A helical minibinder against a nucleotidyl transferase domain

The starting design was an 84-residue minibinder that laid its first and third helices against a polymerase nucleotidyl transferase domain-containing protein from Verrucomicrobiota. Every structure and binding effect described here was computed, and nothing was measured.

The target sequence, possibly one domain of that protein, was: MTDLIQQKRDAVSAACREFRVGRLEIFGSAARGDFDAQKSDLDFVASFLPPLHPGVADRFLGLAEALEQIFARPVDLLTESMLRNPVLREEVNRDRTPIYEHRGPETVA

The binder began as: RRRRRKLIIEFLIELIKEEVLGVIKEKPNFSEGEKEIIKKAMKELKKFKDDFEDEDGSRRTQRKKLKEFLKNFQELIKKLEKKR

Structure prediction before any mutation:
Amino acid sequence: MTDLIQQKRDAVSAACREFRVGRLEIFGSAARGDFDAQKSDLDFVASFLPPLHPGVADRFLGLAEALEQIFARPVDLLTESMLRNPVLREEVNRDRTPIYEHRGPETVA
Amino acid sequence: RRRRRKLIIEFLIELIKEEVLGVIKEKPNFSEGEKEIIKKAMKELKKFKDDFEDEDGSRRTQRKKLKEFLKNFQELIKKLEKKR
């Protein structure tokens, strides 16, 4: 987790609420702690709150755009369902770290 | 990284195709004019996929084009649903 992620926490939470994200995680260099050395891209995995249909593709694209605006750099956004692909799953699961979880009646992010 | 980005874009295109095909299967009685409009939209998506795989362009530009496709398709579906 980097200071950049913490600095933008409120904006990330607002975007996640807008697109009804259940859980957002970072992975890659930002999660490993070697992010700040250079102009690194940010890598995220999102799961979306149901119902997924219709409109989950819009939510995916909107979230990716919002994250790029928030962090002023390119992002890669994956969904949880993409992790059924074993190549993507292995890469992500090495260091995925939660940065947002939906604040339902029982949870706080 | 380039391989992961290609997989992400392919997934998005397949997700959009599944949404479109799902709507078509749920409402199979489109007119010939409506079928032609849907066929054009699917052809544009296929062309976009082909161009996308040959280019190492901006992720932002590519996502914007997919977003425009979704908007146009959703407007098409709203017209078809209202007509019913």

On the binder's first helix, L7, I8, F11, L12 and L15 covered a largely hydrophobic stretch that included target V56, A57, F60, L61, L78, M82 and L88. Binder R4, R5 and R59 formed salt bridges in an acidic patch around target D76. On the third helix, R63 and K67 paired with target E68 and E65, while L70 and Q74 met target D58. Each variant was compared with the reference, the best design up to that point, and all substitutions were in the binder.

The first variant combined R60→K, L66→M and L70→F, and was predicted to diminish binding. Binder L70 had rested against target A57 and D58, while R60 and L66 only grazed the target. The variant could not be placed reliably, so crowding by the phenylalanine was only a guess.

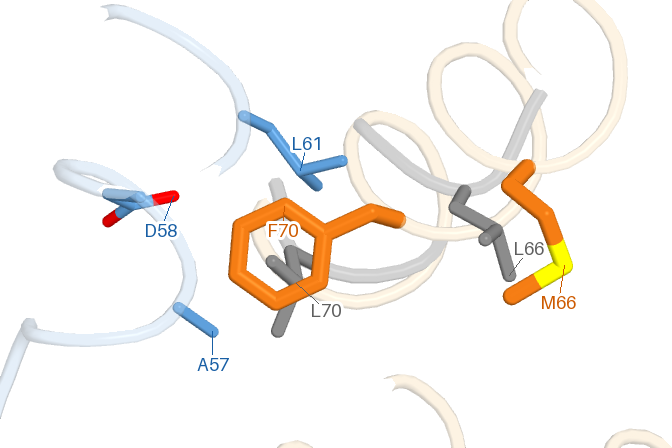
Binder L70→F and L66→M near target A57, D58 and L61, with old side chains in gray, new ones in orange and target residues in blue. The close-ups each come from a single predicted structure, whose polar contacts are dashed; the description keeps to bonds found in a majority of the models.

With I8→N and L70→I, predicted affinity decreased sharply. Binder I8 had lain against target D76, L78 and M82, and a polar amide would be a poor partner for the latter two. No dependable complex emerged, however, and the change at 70 may have contributed.

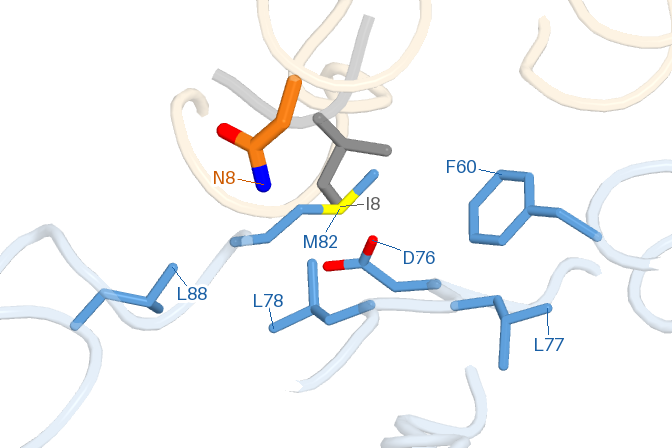
Binder I8→N among target F60, D76, L77, L78, M82 and L88.

The pair I8→F and L15→M came out far behind in the prediction. Both altered the hydrophobic face of the first helix, where L15 had covered target V56 and A57. The binding geometry was left uncertain, but greasiness alone was apparently not enough, and shape probably mattered too.

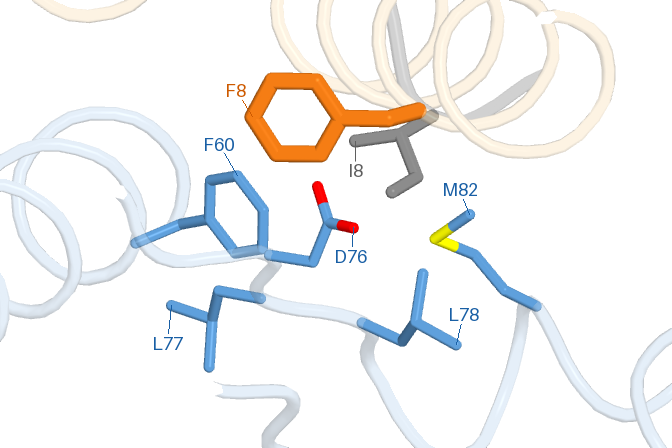
Binder I8→F beside target F60, D76, L77, L78 and M82.

Next came I16→V with E19→D, which was predicted to boost binding. Binder position 16 only brushed target A57 before and after. E19 had hydrogen-bonded to the backbone of target G55, whereas D19 nestled against P54 through A57, bonding to H53 and to the backbone of G55, V56 and A57. A short carboxylate is well suited to capping the exposed amides at the start of a helix, which probably explained the gain, although it was not tested alone. Binder L15 also reached target F60, and V23 and E26 reached target P54. This became the reference.

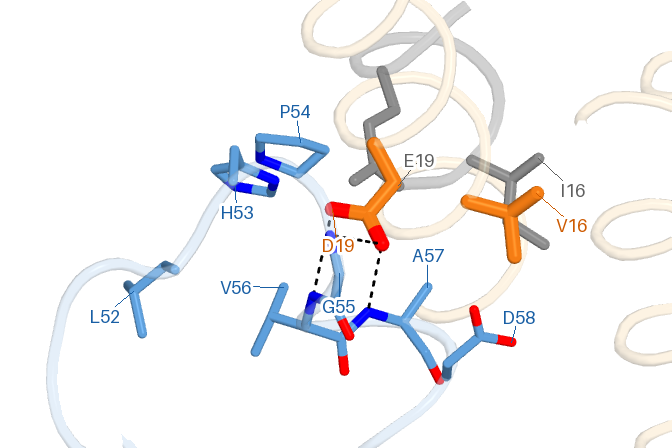
Binder E19→D and I16→V beside target residues L52 through D58.

A variant carrying R4→H and R63→M was much less likely to bind, by the model. Binder R4 had formed salt bridges with target D43, D76 and E91. R63 had paired with target E68, bonded to the backbone of V75 and leaned on L61 and A64. No trustworthy arrangement was found, plausibly because neither replacement offered arginine's reach and charge.

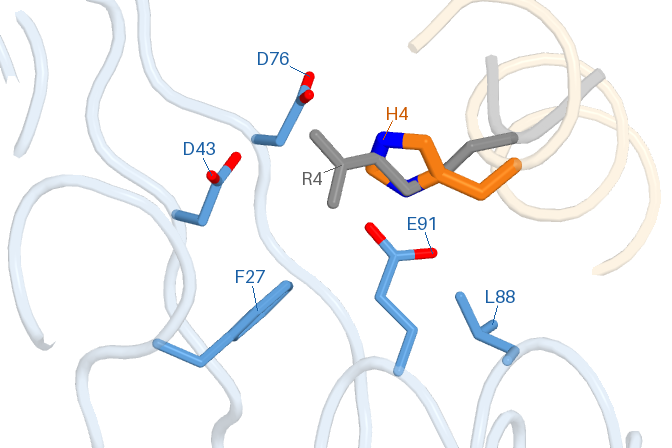
Binder R4→H near target F27, D43, D76, L88 and E91.

Combining V16→W and Q74→A was predicted to be severely damaging. A bulky ring replaced a small residue at the edge of target A57, and alanine could not keep the hydrogen bond from binder Q74 to target D58. Without a reliable structure, either explanation remained open.

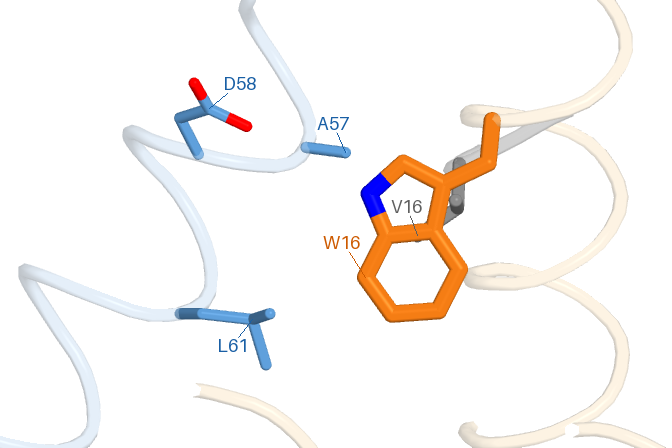
Binder V16→W near target A57, D58 and L61.

For E10→K, F11→L and I37→Q, predicted affinity increased. Binder positions 10 and 37 had no lasting contact with the target in either form. F11 had touched target T79 and M82, and L11 kept only M82. Elsewhere, binder R1 paired with target D43, L7 reached N85, R60 switched from E68 to E65, and D19 lost its packing against V56. The contacts gave no clear explanation, though the added positive charge may have suited this acidic surface. All three substitutions were carried forward.

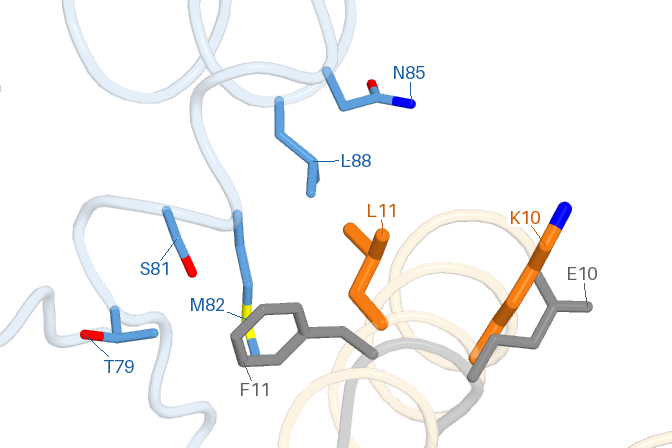
Binder F11→L and E10→K with target T79, S81, M82, N85 and L88.

Introducing I8→L and L70→V was predicted to be tolerated, with essentially no change. Binder L8 kept target D76 and L78 and added L88, while the shorter V70 drew back from target A57 and D58. Small gains and losses elsewhere may have cancelled out. The reference stayed as it was.

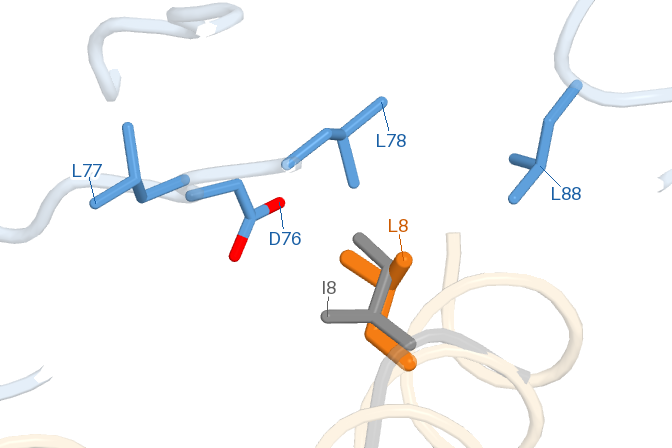
Binder I8→L against target D76, L77, L78 and L88.

The substitutions V23→S and L70→E were predicted to diminish binding greatly. Binder S23 retained little of valine's contact with target P54. E70 put a negative charge beside target D58, and the hydrogen bond from binder Q74 to that aspartate disappeared. Repulsion and lost hydrophobic cover were both likely costs.

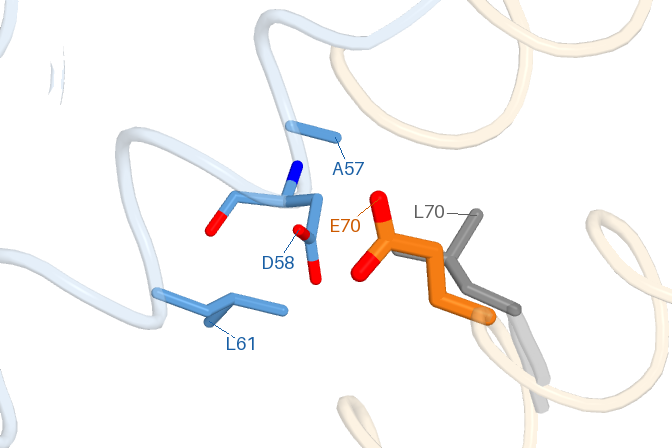
Binder L70→E near target A57, D58 and L61.

With L7→R, E18→D and R63→N, the design fell far behind in the prediction. Binder R7 stayed on target L88 and traded N85 for V87, bringing a charge to nonpolar neighbours. Position 18 remained marginal, near target H53. N63 kept only target L61, giving up A64, the E68 salt bridge and the V75 backbone bond, which suggested that asparagine was too short for the job.

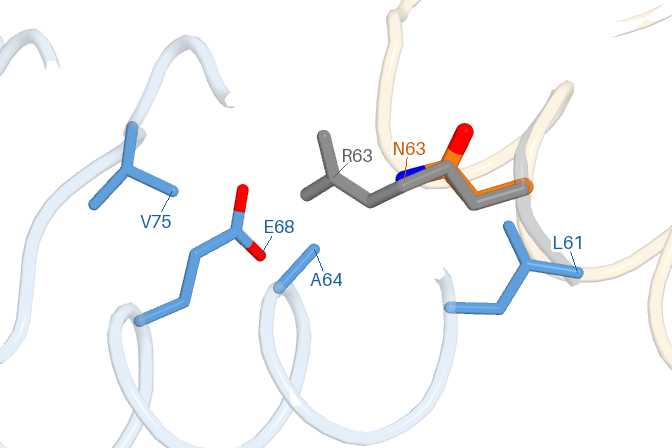
Binder R63→N with target L61, A64, E68 and V75.

The pairing of E26→M and R59→M was predicted to be advantageous. Binder M26 lay on target P54 as the glutamate had, but offered a nonpolar partner for the proline ring. M59 gave up salt bridges to target D41 and D76 and merely skimmed V75 and D76, while binder R5 regained a salt bridge to D76. Perhaps the arginines had been competing for that aspartate. This variant became the reference.

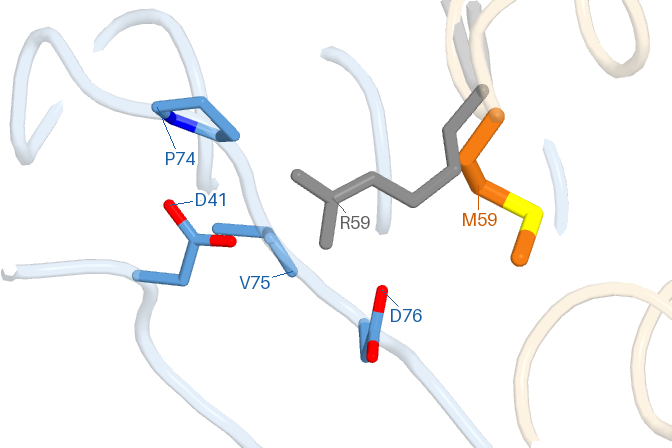
Binder R59→M near target D41, P74, V75 and D76.

When R1→Q was combined with I8→N, predicted affinity decreased. Binder Q1 lost the salt bridge to target D43. N8 hydrogen-bonded to target D76 but no longer covered L78, and binder R5 and L7 lost hold of target D76 and N85, respectively. Both variants containing N8 had now lost ground, consistent with a preference for a hydrophobic residue there.

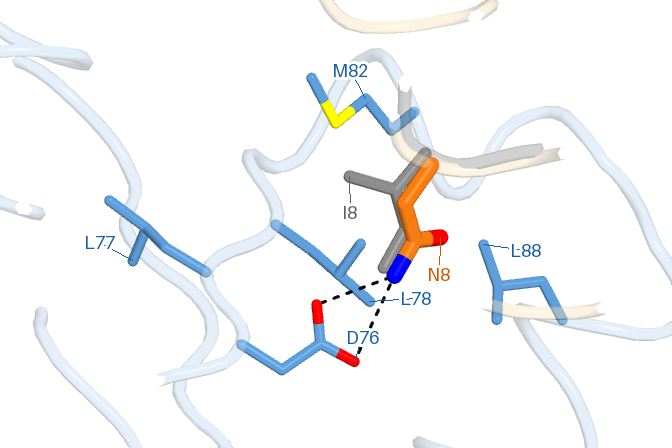
Binder I8→N with target D76, L77, L78, M82 and L88.

A variant with R1→S and Q74→H was more likely to bind, by the model. Binder S1 also abandoned target D43, so that bridge seemed dispensable, pointing to N8 as the likelier problem in the previous variant. H74 preserved the hydrogen bond to target D58, although binder D19 now sat close to that like charge. The contacts did not account for the improvement. Both substitutions entered the reference.

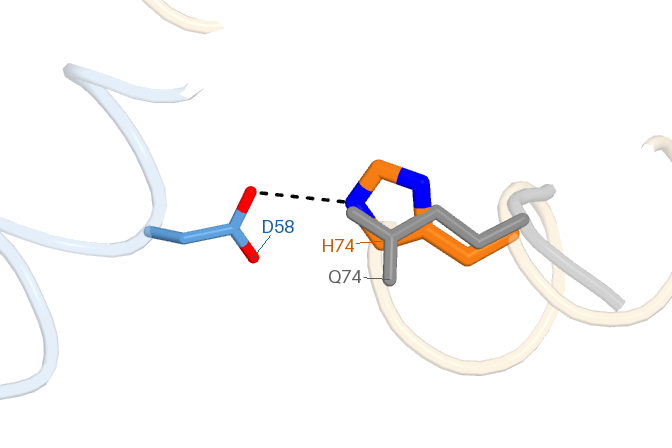
Binder Q74→H beside target D58.

Making L12→M and M59→R was predicted to be highly damaging. Binder L12 had spanned target F60, L61 and M82, but M12 held only F60. R59 recovered its salt bridges to target D41 and D76, evidently too little to compensate. The branched leucine probably filled this site better, though the returning arginine may also have hurt.

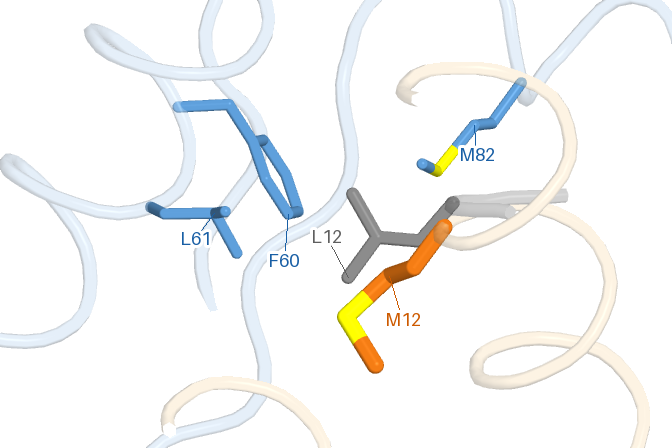
Binder L12→M with target F60, L61 and M82.

The combination of M26→V and R60→T came out behind in the prediction. Binder V26 no longer reached target P54. R60, paired with target E68 again in the reference, gave way to a threonine that touched and hydrogen-bonded to E68 without a charge. Both positions plausibly benefited from length.

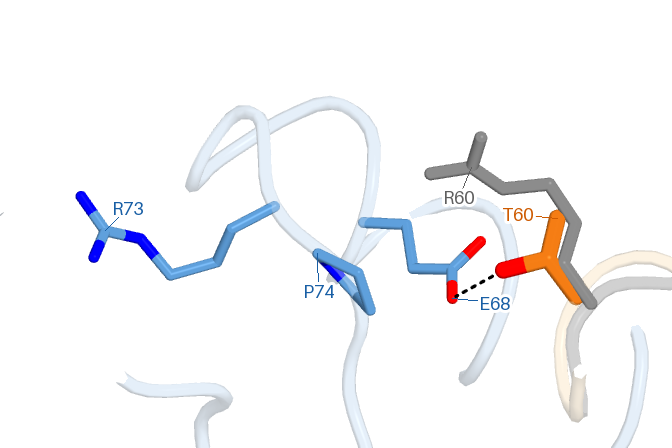
Binder R60→T near target E68, R73 and P74.

With V16→W and R60→F, predicted affinity dropped steeply. Binder W16 pressed against target A57, F60 of the binder replaced a salt bridge to target E68 with simple packing, and binder I8 slipped off target D76. Both variants containing W16 had fared badly, hinting at limited room, although an aromatic ring was also a poor substitute for a counter-charge.

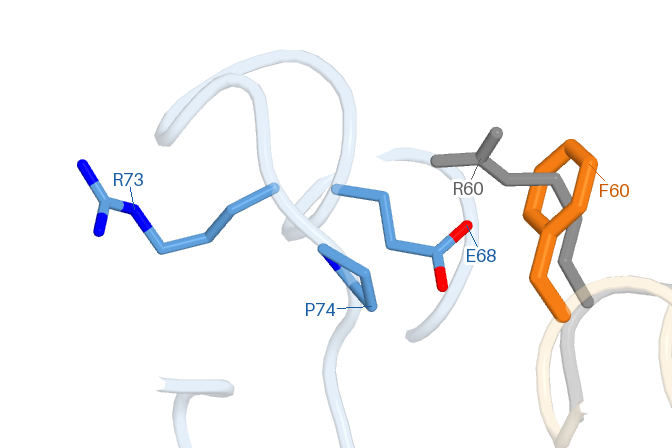
Binder R60→F near target E68, R73 and P74.

The set L12→W, M26→Y and R63→Q was far less likely to bind, by the model. Binder W12 kept target F60, L61 and M82 and added L77, including a backbone hydrogen bond. However, Y26 scarcely met target P54, Q63 lost the arginine's salt bridge and backbone bond, and binder L15 left target V56 while gaining M82. The tryptophan may have displaced its helix, and its extra contacts did not rescue the variant.

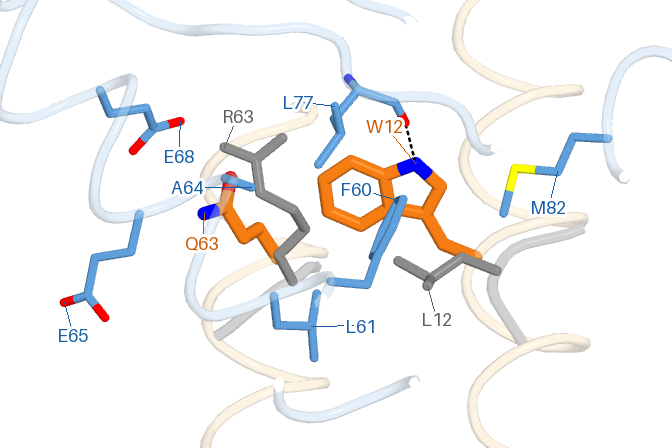
Binder L12→W and R63→Q with target F60, L61, A64, E65, E68, L77 and M82.

Together, R4→M, D19→S and K67→I were predicted to diminish binding substantially. Binder M4 still lay against target L88 and E91 but made no salt bridges. S19 replaced the aspartate's network with a bond to the backbone of target P54, and I67 exchanged the target E65 salt bridge for contact with L61. Polar anchors vanished across the interface, so none could be blamed alone.

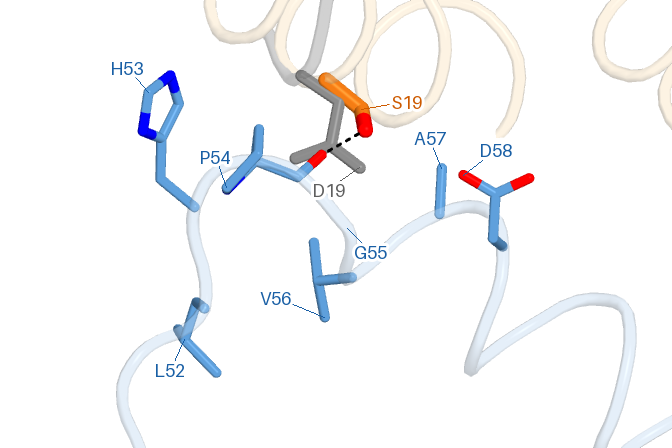
Binder D19→S beside target residues L52 through D58.

A variant with L12→K, V16→A and R63→H came out far behind in the prediction. It put a charge where binder L12 had met target F60, L61 and M82, trimmed a marginal contact with target A57, and removed the arginine serving target E68 and V75. No credible complex was obtained, so the cost of burying a lysine remained an inference.

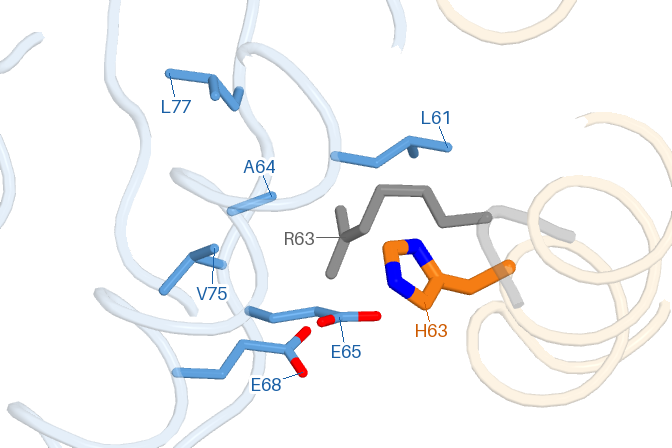
Binder R63→H near target L61, A64, E65, E68, V75 and L77.

The best design overall carried R1→S, E10→K, F11→L, I16→V, E19→D, E26→M, I37→Q, R59→M and Q74→H. It was predicted to bind far better than the start, with a confidently modelled interface.

Its sequence was: SRRRRKLIIKLLIELVKEDVLGVIKMKPNFSEGEKEQIKKAMKELKKFKDDFEDEDGSMRTQRKKLKEFLKNFHELIKKLEKKR

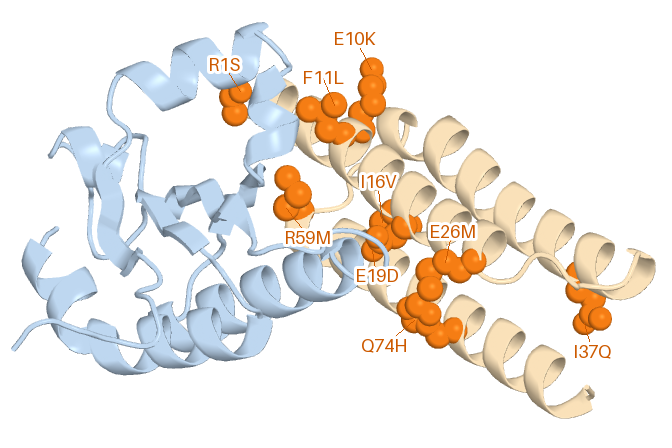
The final complex, with the target in pale blue, the binder in pale orange and side chains that differ from the start as orange spheres.

Since substitutions always came in groups, the lessons for individual positions were inferences. The predictions favored an aliphatic core at binder positions 7, 8, 11, 12 and 15, covering target V56, A57, F60, L61, L78, M82 and L88, with isoleucine or leucine at 8 and leucine at 12. They favored aspartate at binder 19 to cap the backbone of target G55 through A57, a modest side chain at 16, and valine at 23 and methionine at 26 against target P54.

Around that core, the predictions favored long, positive side chains: binder R4 for target D43, D76 and E91, R60 and R63 for target E68, and K67 for target E65. Beside target D58, they favored a small or medium aliphatic residue at binder 70 and a hydrogen-bonding one at 74. Salt bridges from binder 1 and 59 appeared unnecessary. What they argued against was polar or charged residues in the core, large rings at binder 8, 12 or 16, an acid at 70, and any loss of the arginines at 4 and 63.